# Editing a nanobody against a Pseudomonas DUF3077 domain-containing protein

Target, a DUF3077 domain-containing protein from Pseudomonas: MTDIAFLPEEAKQRWRDLTHAMAIMGLGHLARLYGQLEGYIMALLDFGRVTAPQGKQLLKAAADLFAQCRSEYLKHKQKPRRHIAGAVGERIEQSQRRSQRVC

Starting nanobody, numbered sequentially along its chain: QVQLVESGGGLVQPGGSLRLSCAASGFTISKHFMSWVRQAPGEGFEWVSSISSAGAKFDGDSAKGRFTTSRDDAKNTLYLQMSNLQPEDTGVYYCATLIISSIYSPQISWGQGTQVTVSS

In silico complex, binder last:
Amino acid sequence: MTDIAFLPEEAKQRWRDLTHAMAIMGLGHLARLYGQLEGYIMALLDFGRVTAPQGKQLLKAAADLFAQCRSEYLKHKQKPRRHIAGAVGERIEQSQRRSQRVC
Amino acid sequence: QVQLVESGGGLVQPGGSLRLSCAASGFTISKHFMSWVRQAPGEGFEWVSSISSAGAKFDGDSAKGRFTTSRDDAKNTLYLQMSNLQPEDTGVYYCATLIISSIYSPQISWGQGTQVTVSS
Repeated sequence: MTDIAFLPEEAKQRWRDLTHAMAIMGLGHLARLYGQLEGYIMALLDFGRVTAPQGKQLLKAAADLFAQCRSEYLKHKQKPRRHIAGAVGERIEQSQRRSQRVC
Repeated sequence: QVQLVESGGGLVQPGGSLRLSCAASGFTISKHFMSWVRQAPGEGFEWVSSISSAGAKFDGDSAKGRFTTSRDDAKNTLYLQMSNLQPEDTGVYYCATLIISSIYSPQISWGQGTQVTVSS
């Protein structure tokens, strides 16, 4: 489990925004959003905002999330039950907060 | 304690309008990507629209030209203004955000939802 605490605050927000968008906006947006995330990580590397090992770690995590989201969206697109936020399997109970897996 | 509470749903005639609210507590809404999703009876979830932490707005195909997402940072509240509603828009509407930031296990929190019914 990789923490993004080493990122500058603005980069943390960008990471959260893009990973959330990848997980919720559907298959039609996934490749574009992944490209934006990948490009942002490359810029962090180019300008020395992260170390080479950190950048490699971020690129792998982004690629893994892309593959995970793509797999979940394709599975639900081929089955008539869930096709967007349903990459996440369950609703959160009102009286008890539960984590729901995205994609 | 993170909570999201949707409200403002109801029964409306085709062509009508509704404004949904999502009151957030336990976190600062302007620091998160916020989304509206919906679930029609017997269907899966469908993304409706989103607003980024920076305020950039994104609309799904069903929302384009008819729905507008906004937020009021002072009230920590997300809004969905819906217009020209059609029977196909019937469903439970949820606001959603990513609260736990793990690059291997991102998790989305949803509220209880608010029912929107578009019928004659």

None of these binders was made or assayed; their structures and binding effects are all computed predictions.

## Y to F at position 104 and S to E at position 109

What happens when the binder's CDR3 takes Y to F at position 104 and S to E at position 109?

Prediction: Predicted affinity is about the same, so the parent sequence stays. Binder Y104 lies against target M1, T2 and A61 and hydrogen-bonds to T2, whereas F104, lacking the hydroxyl, only grazes target Q57. Position 109 makes little contact either way. A new backbone hydrogen bond between binder L98 and target H20 may offset the losses.

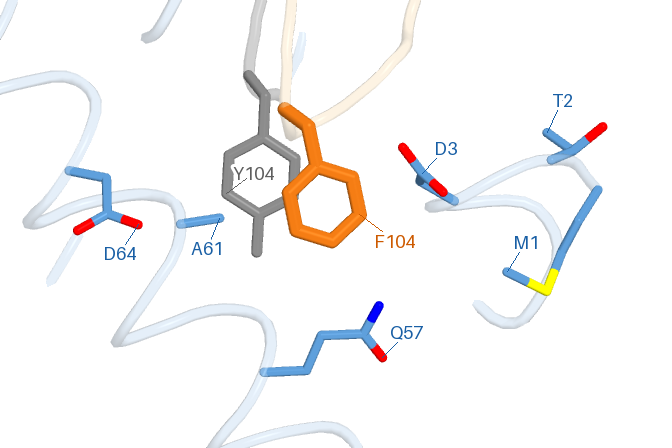
Y to F at position 104, with the old side chain gray, the new one orange and target residues, including M1, T2, Q57 and A61, blue. These views use one predicted model apiece and draw its polar contacts as dashes; the discussion ignores those that don't recur across predictions.

## I to G at position 103

How does the binder respond to I to G at position 103, in CDR3?

Prediction: Predicted affinity hardly moves, and the edit is not kept. Binder I103 rests against target T2, W15 and A61, while glycine only brushes target D3. The binder resettles, its Y104 meeting target D3 and its L98 gaining a backbone hydrogen bond to target H20, which may compensate for the missing side chain.

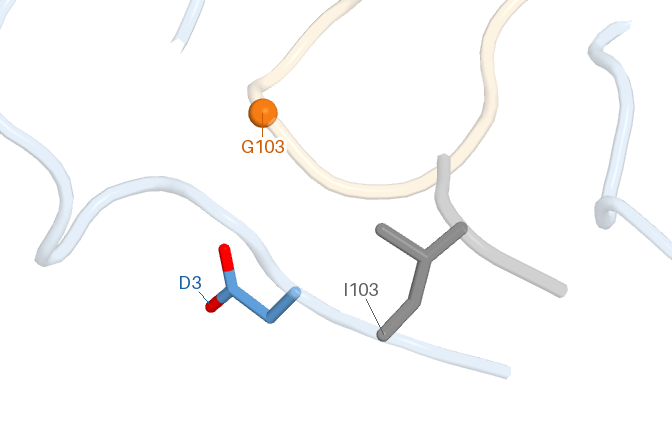
I to G at position 103 near target D3, with the old binder laid onto the new pose.

## I to E at position 108

What does I to E at position 108, late in CDR3, do?

Prediction: Predicted affinity decreases, and the parent sequence stands. Binder I108 pairs its backbone with that of target Q100 and sets its side chain against target V102. With glutamate, the binder has no reliable modelled placement. A charged group is probably a poor substitute beside a nonpolar valine.

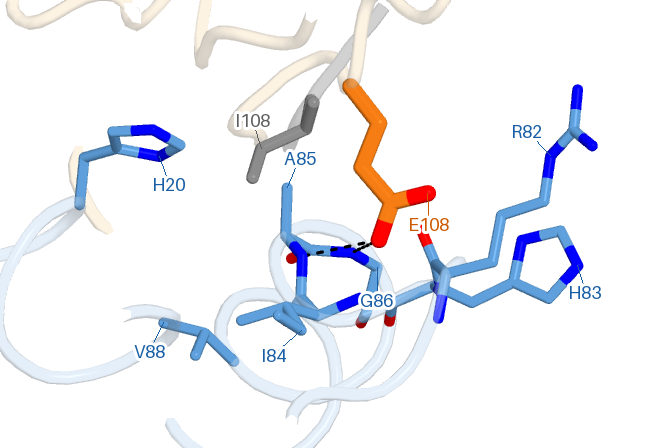
I to E at position 108, with target residues including H20, R82, I84 and V88.

## S to N at position 35

In CDR1, what follows from S to N at position 35?

Prediction: Predicted affinity decreases sharply, so the edit is dropped. Binder S35 hydrogen-bonds to target H20 and sits against target I24, but the variant finds no dependable pose. Asparagine can also form hydrogen bonds, which suggests that size and geometry matter here as well as polarity.

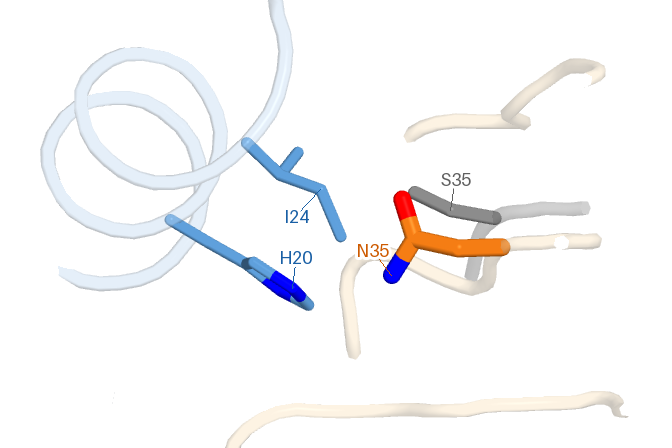
S to N at position 35, beside target H20 and I24.

## S to Q at position 35 and I to E at position 100

How does S to Q at position 35 in CDR1 fare with I to E at position 100 in CDR3?

Prediction: There is a large decrease in predicted affinity, and neither edit is kept. The complex becomes too uncertain to assign contacts. In the parent sequence, I100 has no consistent target partner, while S35 engages target H20 and I24. That makes the longer glutamine the likelier cause, though this variant does not separate the edits.

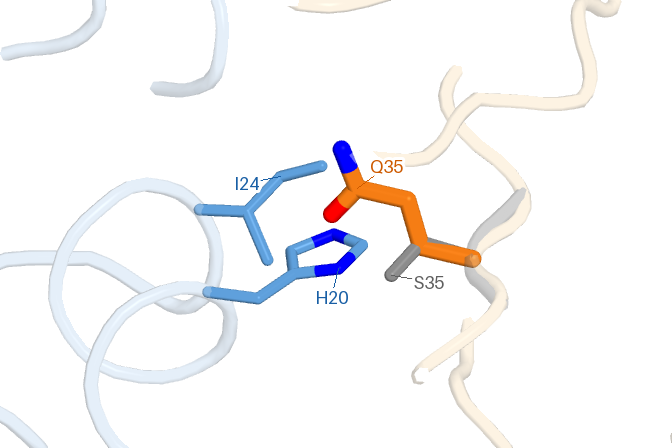
S to Q at position 35 near target H20 and I24, with the variant laid onto the parent sequence's pose.

## L to P at position 98

What is the effect of L to P at position 98, early in CDR3?

Prediction: Predicted affinity increases, and this variant becomes the parent sequence. Binder L98 contacts target H20; proline keeps that contact and also reaches target R16. As the pose adjusts, binder I103 trades target T2 for D3, and binder P106 meets target T19.

The gain comes despite lost hydrogen bonds from binder F33 to target H20 and from binder S53 to target D17. Proline's ring restricts the backbone and may hold this version of the loop in a shape that suits the target helix.

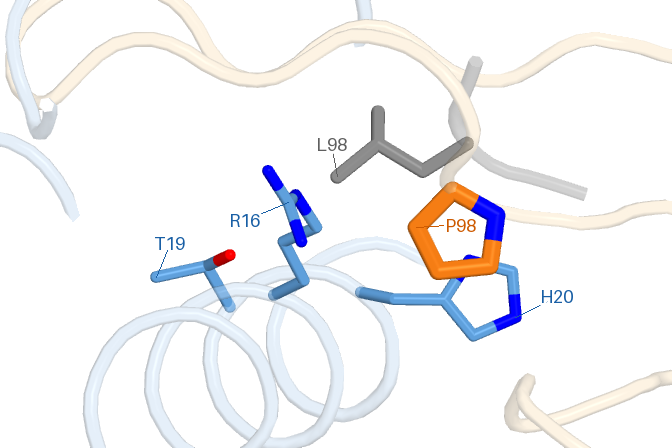
L to P at position 98, with target R16, T19 and H20.

## F to R at position 33 and Y to P at position 104

What comes of pairing F to R at position 33 in CDR1 with Y to P at position 104 in CDR3?

Prediction: Predicted affinity decreases steeply, and both edits are discarded. Binder F33 covers target D17, H20 and A21, while binder Y104 now only skims target D3 and Q57. No trustworthy pose emerges for the variant. Arginine might bring positive charge too near target R16, or proline might distort CDR3; their effects cannot be told apart.

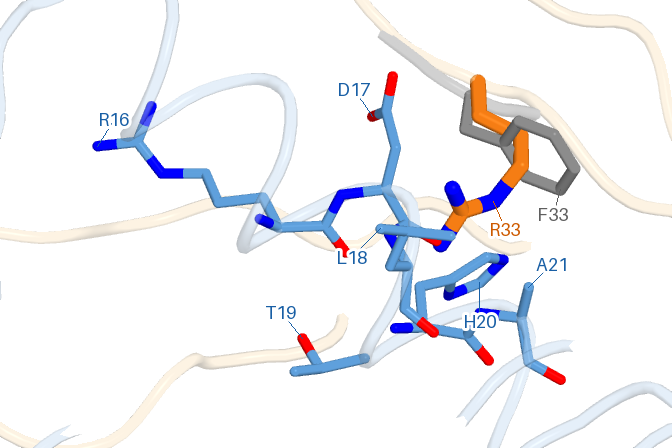
F to R at position 33 near target R16, D17, H20 and A21, with the variant laid onto the parent sequence's pose.

## S to Y at position 35

How does S to Y at position 35, in CDR1, affect the binder?

Prediction: A large decrease in predicted affinity leaves the parent sequence in place. Binder S35 hydrogen-bonds to target H20, whereas the tyrosine variant cannot be placed with confidence. Tyrosine also has a hydroxyl, but its bulky ring probably carries it too far out and crowds the site.

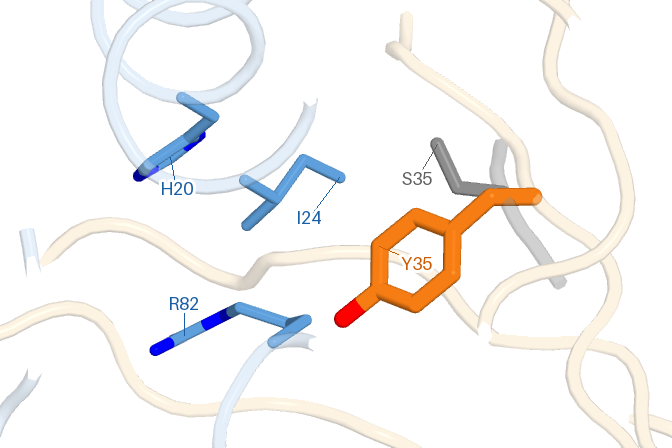
S to Y at position 35, with target H20, I24 and R82.

## S to V at position 35

What about S to V at position 35, at the same CDR1 site?

Prediction: Predicted affinity decreases greatly, and serine stays. Valine is much closer to serine in size, but its branched, nonpolar side chain cannot reproduce the hydrogen bond to target H20. The pose is again unresolved, suggesting that compactness alone is insufficient.

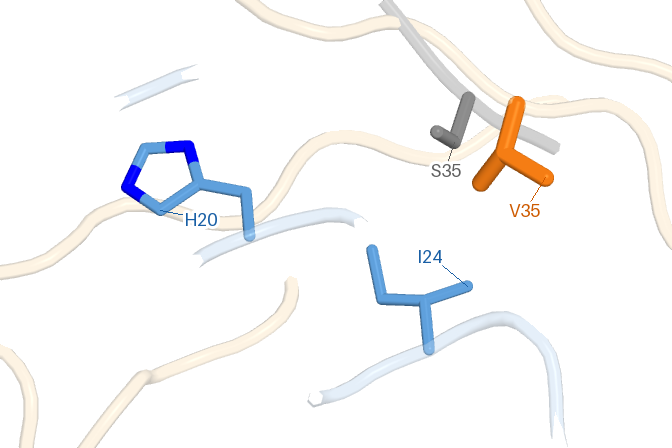
S to V at position 35, next to target H20 and I24.

## P to L at position 106

What changes with P to L at position 106, in CDR3?

Prediction: Predicted affinity holds roughly steady, so the edit is not adopted. Binder P106 lies against target T19 and L65, and leucine keeps both while extending to target A23. In the shifted pose, binder Y104 gains target T2 and binder I103 loses its packing against target D3. This patch seems to accept either nonpolar side chain.

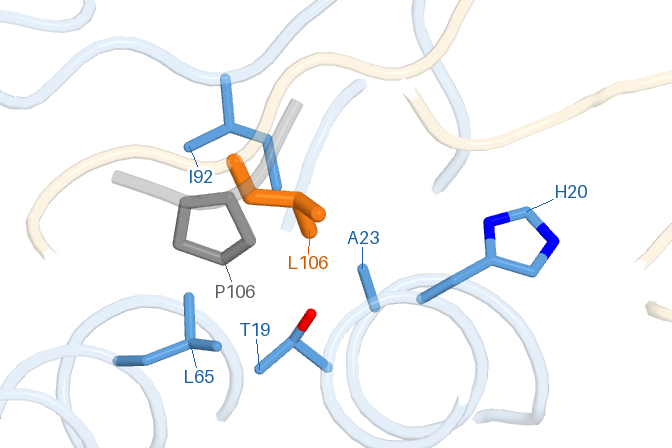
P to L at position 106, with target residues including T19, A23 and L65.

## S to G at position 35

Where does S to G at position 35, in CDR1, lead?

Prediction: Predicted affinity decreases by a wide margin, and the parent sequence is retained. Glycine removes the hydroxyl that bonds to target H20, and the binder's placement becomes uncertain. Crowding cannot explain this loss. Together, the variants at this position suggest a need for both small size and a well-placed hydroxyl.

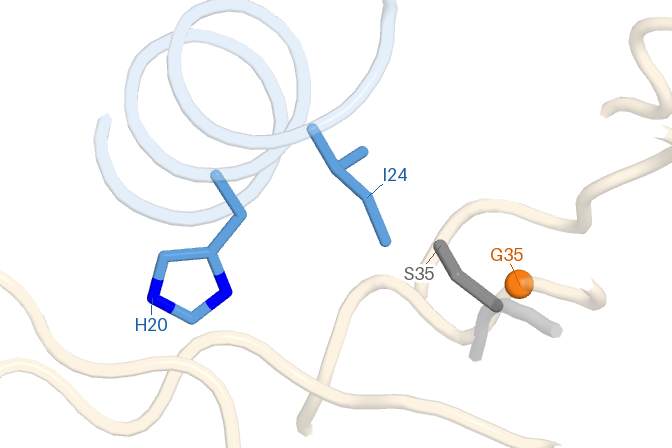
S to G at position 35, alongside target H20 and I24.

## P to L at position 98 and I to L at position 103

Within CDR3, what do P to L at position 98 and I to L at position 103 do together?

Prediction: Little changes in predicted affinity, so P98 and I103 remain. The restored binder L98 still contacts target R16 and H20, adding a backbone hydrogen bond to H20. Binder L103 keeps isoleucine's contacts with target W15, Q57 and A61, exchanges target D3 for I4 and F6, and pairs backbones with target T2.

The pose also moves, taking binder P106 from target T19 and L65 to V102. The new contacts may balance the removal of proline, but the edits' separate contributions are unknown.

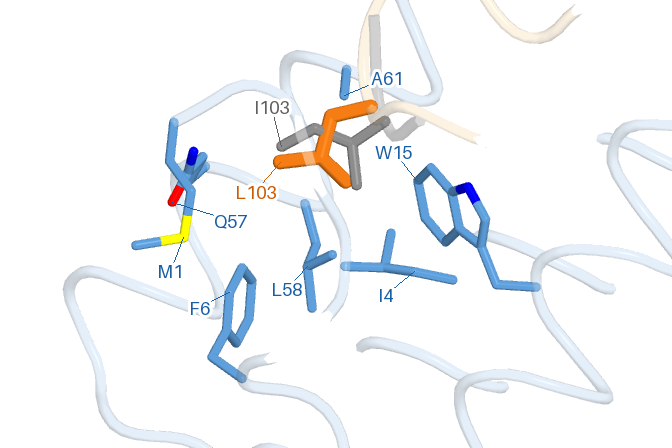
I to L at position 103, with target residues including I4, F6, W15 and A61.

## F to P at position 33 and S to Y at position 102

What results from F to P at position 33 in CDR1 plus S to Y at position 102 in CDR3?

Prediction: An increase in predicted affinity carries both edits into the parent sequence. Binder P33 retains phenylalanine's contacts with target D17 and H20 and swaps target A21 for R16. Binder Y102, like the serine before it, touches target D3 and W15 only lightly.

With the pose shifted, binder S35 settles against target I24, framework F45 meets target A87, and binder S53 gains a backbone hydrogen bond to target D17. A compact proline may seat CDR1 better on the helix, although neither edit can be credited alone.

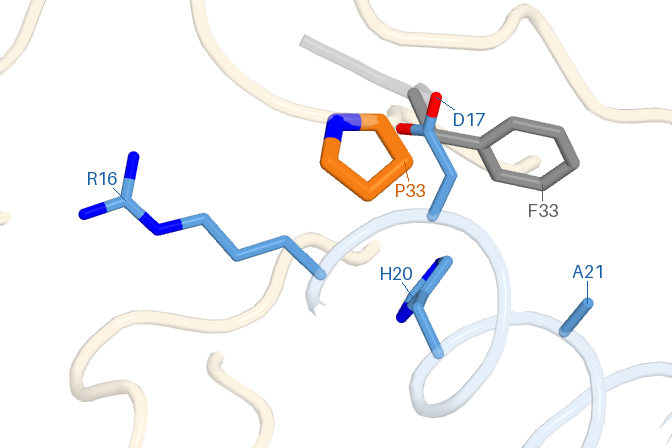
F to P at position 33, with target R16, D17, H20 and A21.

## S to Q at position 35 and Q to H at position 107

How does the binder take S to Q at position 35 in CDR1 with Q to H at position 107 in CDR3?

Prediction: Predicted affinity decreases severely, and neither edit goes forward. Binder S35 engages target H20 and I24, and binder Q107 leans on target S99; the variant has no credible pose for comparison. The loss fits the sensitivity of position 35, though histidine may contribute.

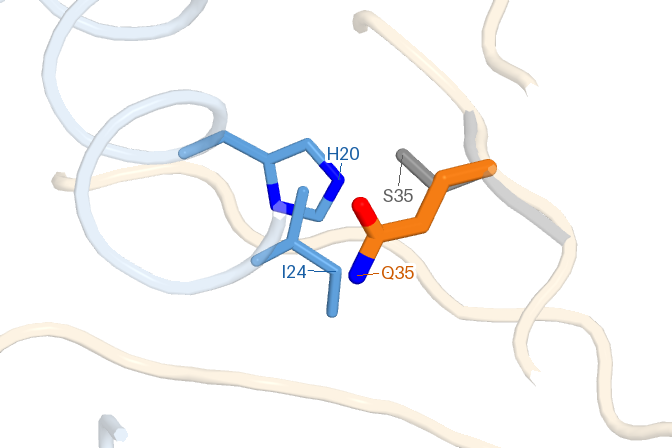
S to Q at position 35 beside target H20 and I24, with the variant laid onto the parent sequence's pose.

## H to E at position 32

What does H to E at position 32, in CDR1, bring about?

Prediction: Predicted affinity increases, and E32 joins the parent sequence. Binder H32 makes only glancing contact with target R16, whereas glutamate forms a salt bridge with it. Pairing a negative carboxylate with the positive arginine plausibly explains the gain. It comes even though the pose shifts, with binder F45 losing its packing against target A87 and V88, and binder S101 against target I4.

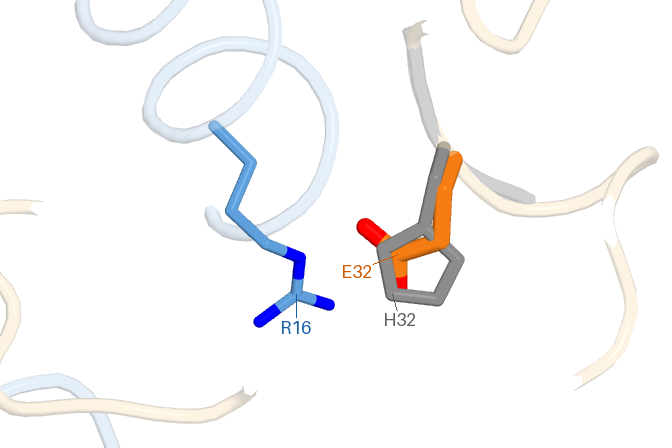
H to E at position 32, with target R16.

## I to G at position 100 and Y to T at position 104

What if CDR3 carries I to G at position 100 and Y to T at position 104?

Prediction: Predicted affinity is essentially unchanged, and the parent sequence stays. Binder I100 has no lasting contact, but G100 makes a backbone hydrogen bond to target R16. Binder Y104 spans target Q57 and A61, while the smaller threonine keeps only A61. As the binder moves, its W110 gains target I24 and its P106 loses target T19, so gains and losses may cancel.

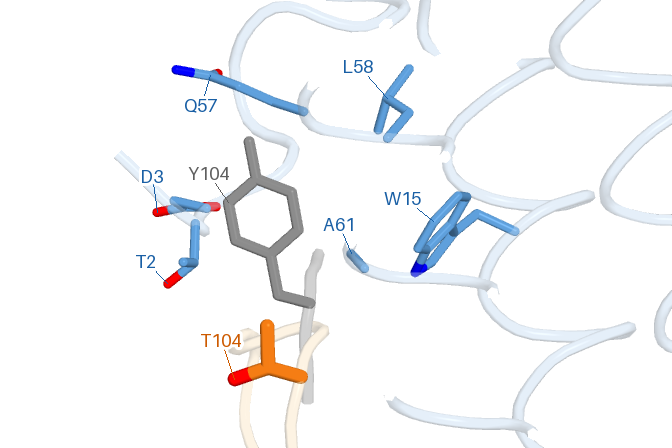
Y to T at position 104, with target residues including W15, Q57 and A61.

## I to G at position 99 and Y to T at position 104

How do I to G at position 99 and Y to T at position 104 combine in CDR3?

Prediction: No clear change in predicted affinity follows, and the edits are set aside. Binder I99 just grazes target S99, whereas G99 forms a backbone hydrogen bond to target R16. Binder T104 gives up tyrosine's packing against target Q57, keeps A61, and adds packing and backbone hydrogen bonds with target T2 and W15.

In the altered pose, binder S101 and Y102 also gain backbone hydrogen bonds, while binder I103 loses its packing against target D3 and I4. The contacts do not explain why the added bonds bring no benefit.

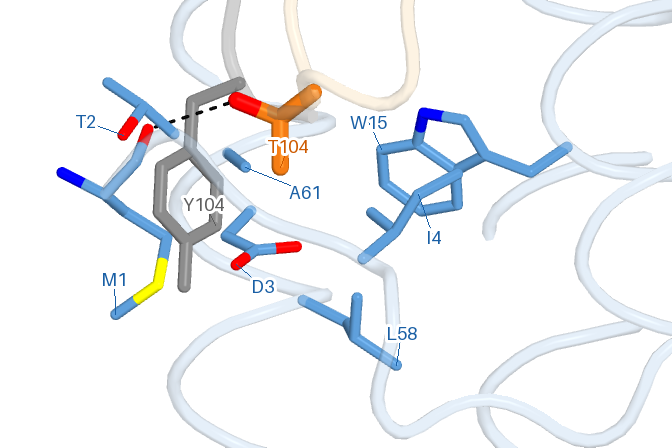
Y to T at position 104, with target residues including T2, I4, W15 and A61.

## The resulting design and what the target favors

The best design overall carries H to E at position 32, F to P at position 33, L to P at position 98 and S to Y at position 102. Its predicted affinity is far higher than the starting nanobody's, and its interface is modelled with confidence.

Final sequence: QVQLVESGGGLVQPGGSLRLSCAASGFTISKEPMSWVRQAPGEGFEWVSSISSAGAKFDGDSAKGRFTTSRDDAKNTLYLQMSNLQPEDTGVYYCATPIISYIYSPQISWGQGTQVTVSS

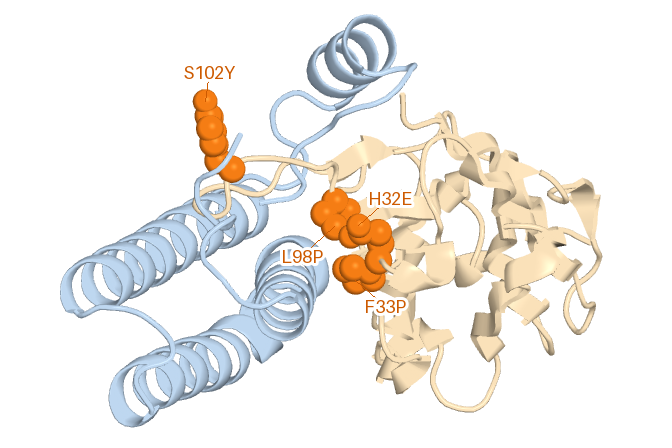
The whole final complex, with the target pale blue, the binder pale orange and side chains that differ from the start as orange spheres.

The predictions favor a close fit along the target's helical stretch from R16 to M25. On the binder, that means serine at position 35 to hydrogen-bond with target H20, an acidic side chain at 32 to pair with target R16, and proline at 98 against target H20. Proline at 33 is favored together with tyrosine at 102. Binder V37, W47 and F58 cover the nonpolar patch at target I24 and M25, and binder S53 hydrogen-bonds to target D17, though no variant tests these positions.

Further along CDR3, the predictions support a nonpolar residue at 106 against target T19 and L65, and isoleucine over glutamate at 108, whose backbone pairs with target Q100. Binder positions 103 and 104 contact the target but tolerate several replacements, apparently because the interface rearranges around them.

The predictions argue against glutamate at binder position 108, against combining arginine at 33 with proline at 104, and most consistently against replacing S35, where larger, smaller and nonpolar substitutes all sharply decrease predicted affinity.